Biochemist: The target is a polyketide cyclase from Actinomycetes: MIEIARTRRTSSASASLFFERWCAIETHPEWAPSMEYFKLSEPFGVGARGVLKAVGGQESPFRITTVGPGFVYADTTELDGAELTVHHEAVEGLDGTEVTLSAWLDGPGEAQLAREMSDEVQHSLEHDLAALAALLES

The starting minibinder is: SEEEAEVDRKAAKLVEQFKAEIEAAKASGSKARVRAVIRKYMAKLRAFPPPASPARFELIYLIMEEVKKQ

Backbone model:
Amino acid sequence: MIEIARTRRTSSASASLFFERWCAIETHPEWAPSMEYFKLSEPFGVGARGVLKAVGGQESPFRITTVGPGFVYADTTELDGAELTVHHEAVEGLDGTEVTLSAWLDGPGEAQLAREMSDEVQHSLEHDLAALAALLES
Amino acid sequence: SEEEAEVDRKAAKLVEQFKAEIEAAKASGSKARVRAVIRKYMAKLRAFPPPASPARFELIYLIMEEVKKQ
């Protein structure tokens, strides 16, 4: 398992606002335009499965892997040779909410996929976090 | 996985350390010491890799509960 991307910022918005938007999975394309769609096949919750598609990409199966109410959300996408987990975390501190996104690959193909996609994933996480923070702070 | 279990064990140690340090700071009566412990452990979270772990979630919860009291 290897970390391929991480981004962090401080926001004036509360952690629960980030959490609520992360959990509203099918709305992600509204502020993350690299994603064409997310579709859940099951009610929201850990283990719930669905499919997602990036613009210009192929549809991939995903599942919700972590829900820490009010502060943590993660999902895991099945790729060829590894799984990609995107971990979302918002922690209210003394000086604002510290929001961290990270992406992790796990599987026999993880090293090759990291070489192929790390830069694009890093840029996407930075853009997505900035866009969501701007939305919630307005 | 064995990597996730190791991350969780390290996070559990931080939980124990936070509980001890925050209780000592509260017992001192110093709000500044309480805030310093909060900032110390927020910094430890930043340095700590964040794959999902129950102990990491517990540490986050405990820190946020202290922040609410400030």
């Amino acid at each position: 398992m290897i970390e391929i991307a991480r981004t962090r910022r401080t926001s004036s918005a509360s952690a629960s606002l980030f959490f609520e938007r992360w959990c509203a999975i099918e709305t992600h394309p509204e502020w993350a335009p690299s994603m064409e769609y997310f579709k859940l096949s099951e009610p929201f919750g850990v283990g719930a499965r669905g499919v997602l598609k990036a613009v210009g990409g192929q549809e991939s199966p995903f599942r919700i892997t972590t829900v820490g109410p009010g502060f943590v959300y993660a999902d895991t996408t099945e790729l060829d040779g590894a799984e990609l987990t995107v971990h979302h975390e918002a922690v209210e501190g003394l000086d604002g909410t510290e929001v961290t996104l990270s992406a992790w690959l796990d599987g026999p193909g993880e090293a090759q996929l990291a070489r192929e996609m790390s830069d694009e994933v890093q840029h996407s996480l930075e853009h997505d976090l900035a866009a969501l923070a701007a939305l919630l702070e307005s | 996985s064995e990597e996730e279990a190791e991350v969780d064990r390290k996070a559990a140690k931080l939980v124990e350390q936070f509980k001890a340090e925050i209780e000592a700071a509260k017992a001192s009566g110093s709000k500044a010491r309480v805030r310093a412990v909060i900032r110390k452990y927020m910094a430890k979270l930043r340095a700590f890799p964040p794959p999902a772990s129950p102990a990491r979630f517990e540490l986050i919860y405990l820190i946020m509960e202290e922040v609410k009291k400030q």

Structural biologist: All structures and binding outcomes here are computer predictions, not measurements.

Biochemist: What does I60K do in the binder's third helix?

Structural biologist: Predicted affinity falls, so the start remains the baseline. Ile60 lies against target Phe71, Glu89 and Val91. Lysine gains a salt bridge to Glu89 and hydrogen bonds to the target backbone, but loses Phe71. Those polar gains apparently cannot replace hydrophobic packing.

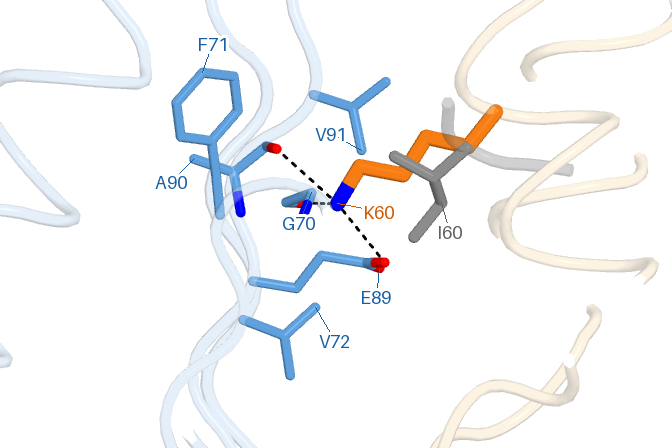
I60K near target Phe71, Glu89 and Val91, with the old side chain gray, the new one orange and target residues blue. Here and below, any dashes link polar atoms that lie close in one sampled model; the discussion ignores those that don't recur across predictions.

Biochemist: And I38K, in the second helix?

Structural biologist: It ranks far lower. Both side chains reach target Leu94, though binder Gln70 loses its contact there. A charged group is probably a poor neighbor for that leucine.

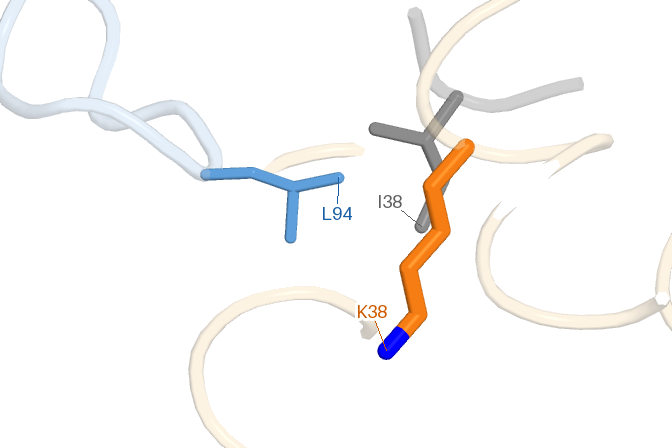
I38K beside target Leu94.

Biochemist: What about P50H, in the loop between those helices?

Structural biologist: It is predicted to be harmless, but a tie leaves the baseline unchanged. Histidine keeps proline's contacts with target His87 and Trp104 and adds Ser102, without evident benefit.

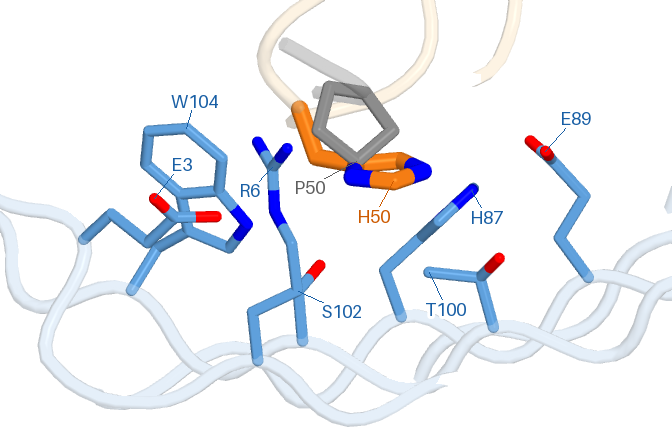
P50H near target His87, Ser102 and Trp104.

Biochemist: Suppose P50H comes with R39Y and V67W in the flanking helices?

Structural biologist: Predicted affinity falls sharply, and the binder cannot be placed reliably. In the baseline, Arg39 and Val67 both meet target Leu94. Since P50H is tolerated alone, suspicion falls on the two aromatics, which may crowd that target loop.

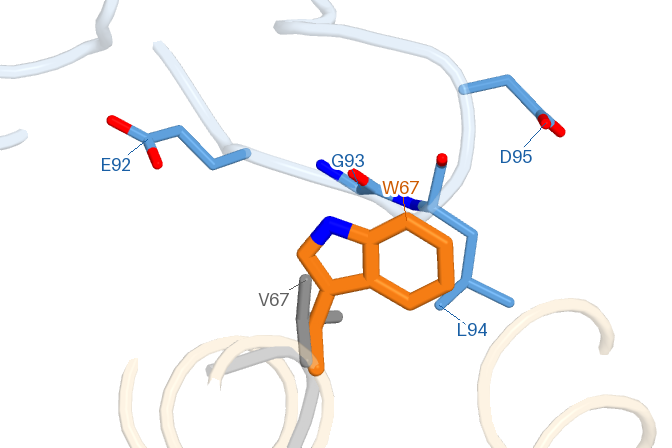
V67W overlaid on the baseline pose, near target Gly93 and Leu94.

Biochemist: How do R46D, P50E and P51W fare, in and just before the binder's loop?

Structural biologist: The ranking hardly moves. Arg46's salt bridge to target Glu98 gives way to one between Asp46 and target Arg8, perhaps an even trade. Glu50 has no stable partner, while Trp51 keeps proline's contacts with target Met1 and Trp104.

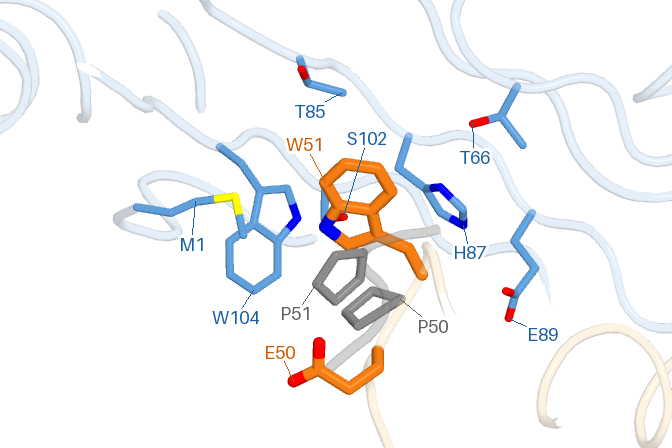
P50E and P51W near target Met1, His87 and Trp104.

Biochemist: Does E4I, in the first helix, matter?

Structural biologist: It is computed to be neutral. Glu4 only grazes target Met1 and isoleucine makes no lasting contact, so little seems at stake.

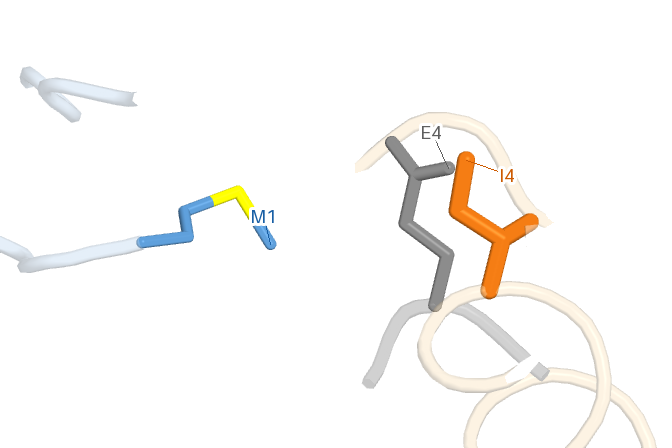
E4I near target Met1.

Biochemist: What happens with I38W plus the loop mutations P49W and P50Q?

Structural biologist: The variant is far inferior by the score, with no trustworthy binding geometry. It alters Ile38's seat on target Leu94 and both prolines near target Trp104, so this round cannot assign blame.

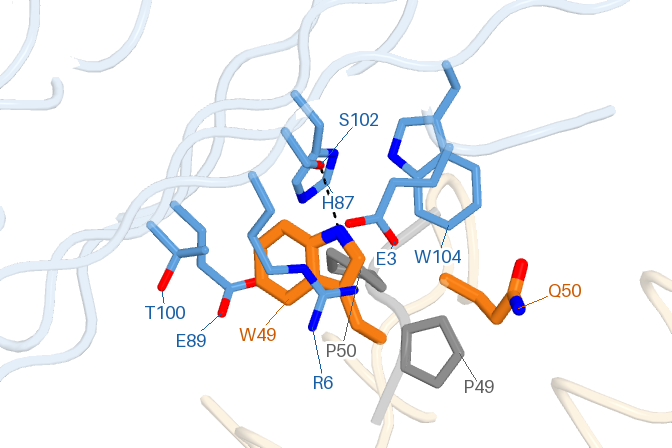
P49W and P50Q near target Arg6, His87 and Trp104.

Biochemist: And P50Q with its loop neighbor A52T?

Structural biologist: Predicted affinity holds steady. Gln50 merely brushes target Trp104, and Thr52 loses alanine's faint contacts with target Thr66 and His87. That tolerance points toward the tryptophans as the previous round's problem.

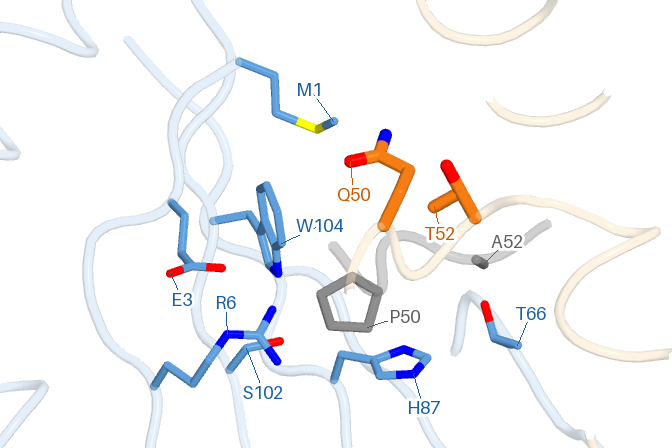
P50Q and A52T near target Thr66, His87 and Trp104.

Biochemist: What of A47E with P50A?

Structural biologist: The pair ranks about level with the baseline. Position 47, in the second helix, engages nothing on the target either way, and Ala50 only skims target His87, Glu89 and Trp104. Proline's closer packing again looks dispensable.

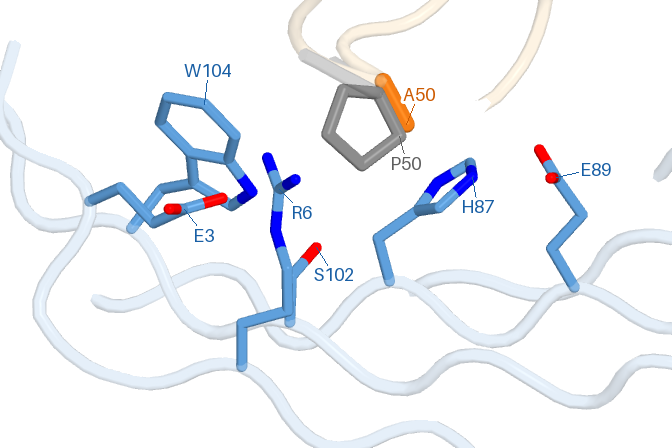
P50A near target His87, Glu89 and Trp104.

Biochemist: How does V67Y do in the third helix?

Structural biologist: It is computed to be strongly unfavorable. Valine rests on target Gly93 and Leu94; tyrosine keeps both, adds Glu92 and hydrogen-bonds to the Gly93 backbone. The contacts don't explain the drop, though the ring may be too large to sit comfortably.

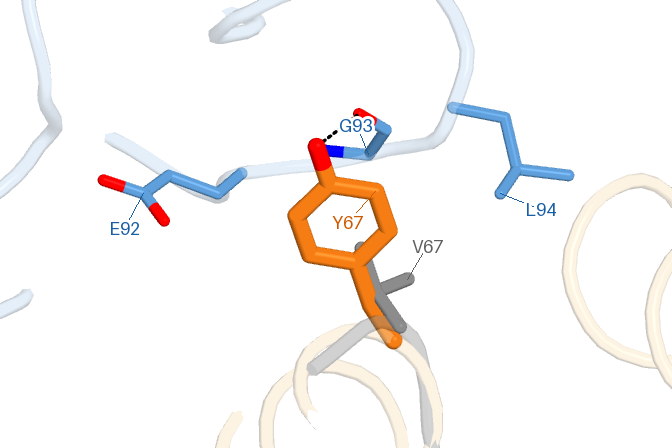
V67Y beside target Glu92, Gly93 and Leu94.

Biochemist: And I38F together with V67H?

Structural biologist: That ranks far lower. Phe38 still meets target Leu94, but His67 leaves it for Glu92 and a hydrogen bond to the Gly93 backbone. Binder Gln70 loses Leu94 too, suggesting that one or both rings disturb the fit around it.

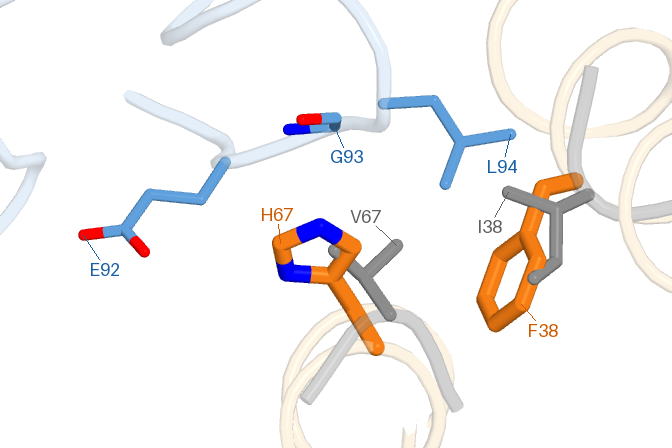
V67H and I38F around target Glu92, Gly93 and Leu94.

Biochemist: What about E3A and E66Y, in the first and third helices?

Structural biologist: They are predicted to be harmless, with no gain. Ala3 gives up a glancing contact with target Met1, and neither residue at 66 engages the target steadily. The start is still the baseline.

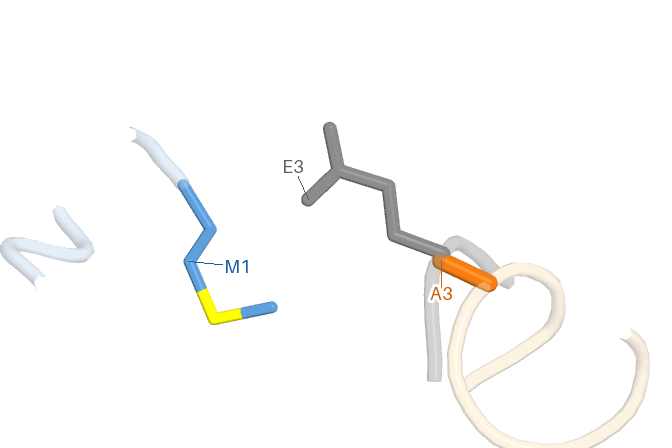
E3A near target Met1.

Biochemist: What comes of A52P in the loop and Y61I in the third helix?

Structural biologist: Predicted affinity rises, making this the new baseline. Pro52 settles against target His87, which alanine hardly reaches, and Ile61 meets target Phe71, whereas tyrosine has no steady partner. Proline may stiffen the loop and isoleucine extend the hydrophobic patch, but their shares cannot be separated.

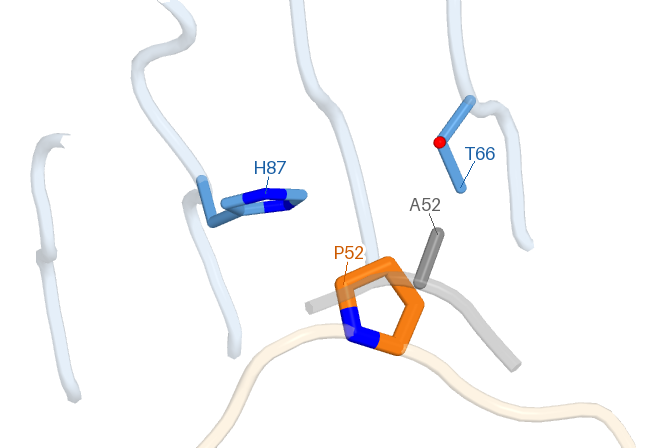
A52P near target Thr66 and His87.

Biochemist: On that baseline, what does P51V do?

Structural biologist: It is superior by the score and is kept. Valine, like proline, lies against target Trp104. Nearby, target Arg6 switches from binder Pro49 to Pro50, and Pro52 loses target His87. The gain may come from the loop resettling, though the contacts leave that open.

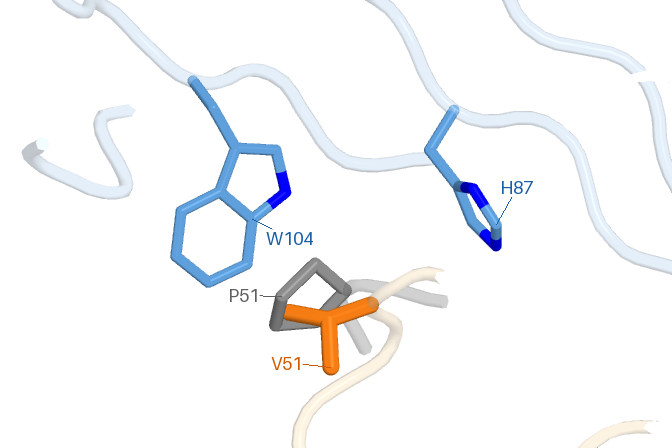
P51V near target His87 and Trp104.

Biochemist: How about R35F and L45I, both in the second helix?

Structural biologist: Together they are predicted to be harmful and are dropped. Position 35 still touches target Leu94, and 45 still touches target Val91. The cost may be indirect: binder Arg46 loses packing against target Glu98, and Pro50 trades target Arg6 and Thr100 for His87.

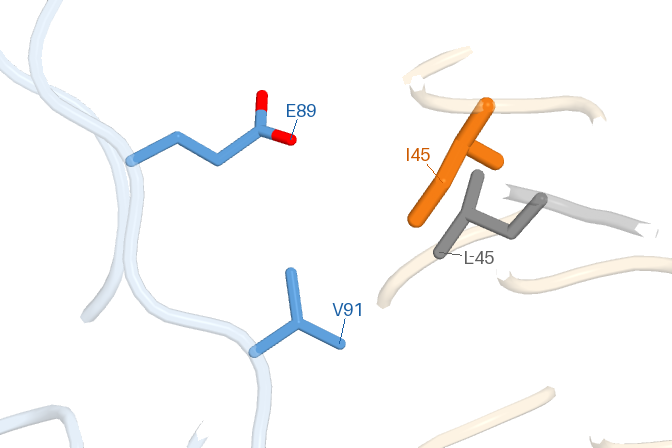
L45I near target Glu89 and Val91.

Biochemist: And V67M?

Structural biologist: It ranks lower, so valine stays. Methionine retains target Gly93 and Leu94, but binder Gln70 loses Leu94. As with tyrosine, a larger side chain seems to fit less well against this loop, even a flexible, nonpolar one.

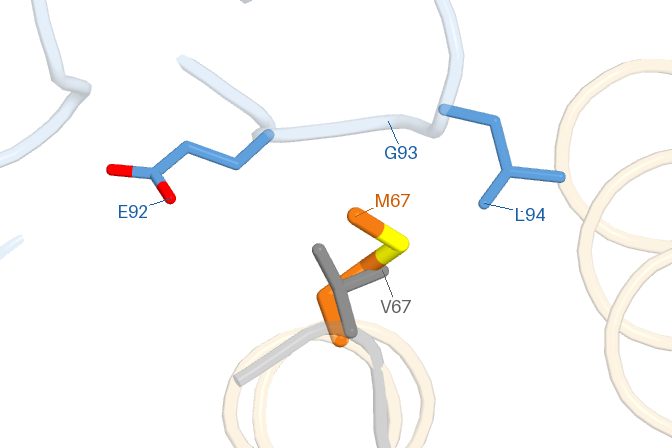
V67M beside target Glu92, Gly93 and Leu94.

Biochemist: What do E3V, Y41F and F48L do together?

Structural biologist: They are computed to be favorable, and all three join the baseline. Unlike Glu3, Val3 nestles against target Met1 and Trp104, suitable partners for a nonpolar side chain, and Pro52 regains target His87. Phe41 in the second helix and Leu48 in the loop make no lasting target contact, but could contribute through the binder's own packing.

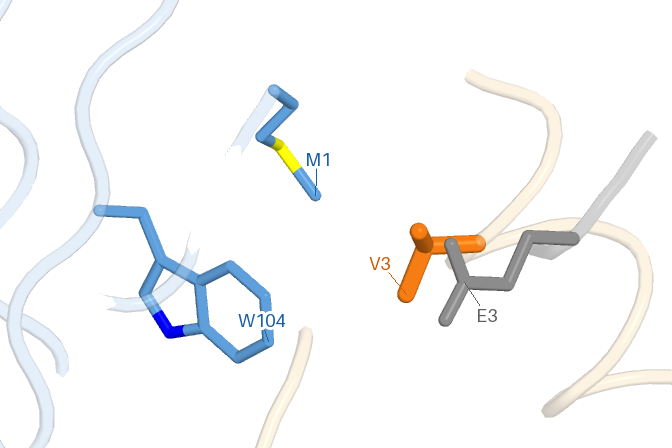
E3V near target Met1 and Trp104.

Biochemist: What about S1R at the binder's tip, M42Y in the second helix and V51Y in the loop?

Structural biologist: Predicted affinity falls, and the baseline stands. Arg1 loses serine's light touch on target Met1, while Tyr51 adds Met1 to its Trp104 contact. Tyr42 keeps methionine's partners, target Val91 and Glu98, and hydrogen-bonds to their backbones. However, binder Glu4 and Ile60 lose target Met1 and Glu89 respectively, so the added bulk may displace other packing.

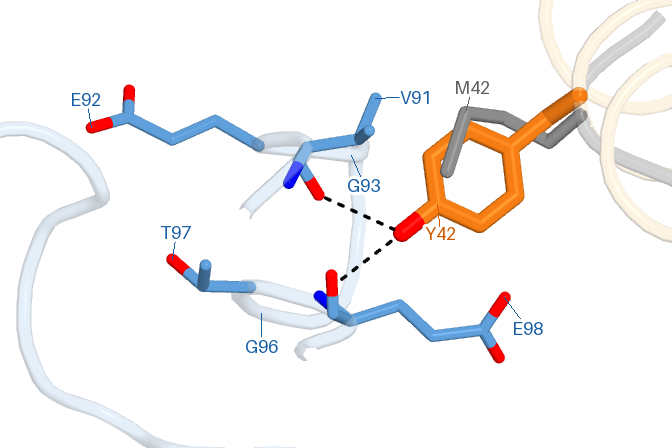
M42Y near target Val91, Gly93 and Glu98.

Biochemist: And I38R with R56E, in the second and third helices?

Structural biologist: The pair ranks far lower, and no dependable complex emerges. Position 38 puts a charge where isoleucine meets target Leu94, while Glu56 replaces a salt bridge to target Glu89 with likely repulsion. Either could be responsible.

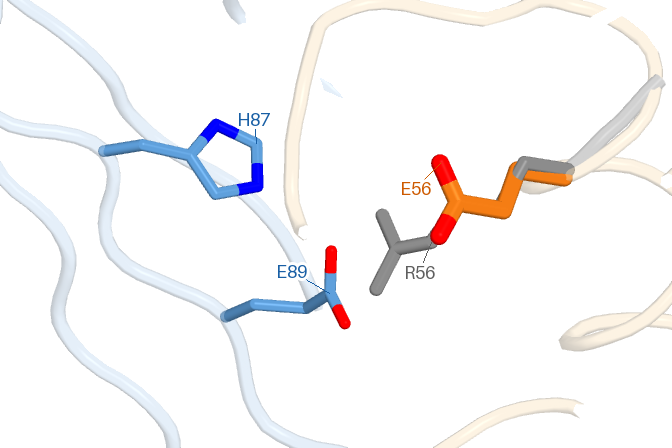
R56E overlaid on the baseline pose, near target His87 and Glu89.

Biochemist: Which design is best overall?

Structural biologist: The one carrying E3V, Y41F, F48L, P51V, A52P and Y61I, which ranks far above the start and has a confidently predicted interface: SEVEAEVDRKAAKLVEQFKAEIEAAKASGSKARVRAVIRKFMAKLRALPPVPSPARFELIILIMEEVKKQ

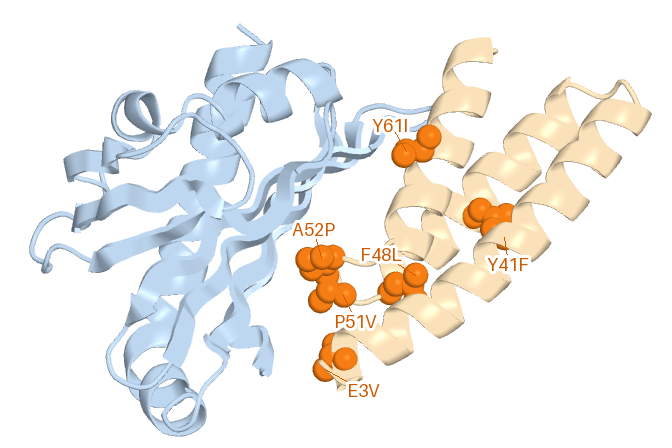
The final complex, with the target pale blue, the binder pale orange and side chains that differ from the start as orange spheres.

Biochemist: So what does this target want from a binder?

Structural biologist: The predictions favor closely fitted nonpolar packing. Target Leu94 is surrounded by binder Arg35, Ile38, Arg39, Val67 and Gln70, with compact, branched side chains preferred at 38 and 67. On the target's strands, Phe71 and Val91 form a patch covered by binder Met42, Leu45, Phe57, Ile60, Ile61 and Met64. The best variant also sets Val3 and Val51 against target Trp104, and Pro52 against target His87. Binder Arg39, Arg46 and Arg56 pair with target Asp95, Glu98 and Glu89 respectively, although no round isolates those bridges.

Binder position 50 tolerates variety, at least in the starting design. The predictions argue against lysine at 38 or 60, larger side chains at 67, and probably rings or arginine at 38. Extra hydrogen bonds to the target backbone repeatedly accompany lower predicted affinity, so they seem a poor substitute for a snug hydrophobic fit.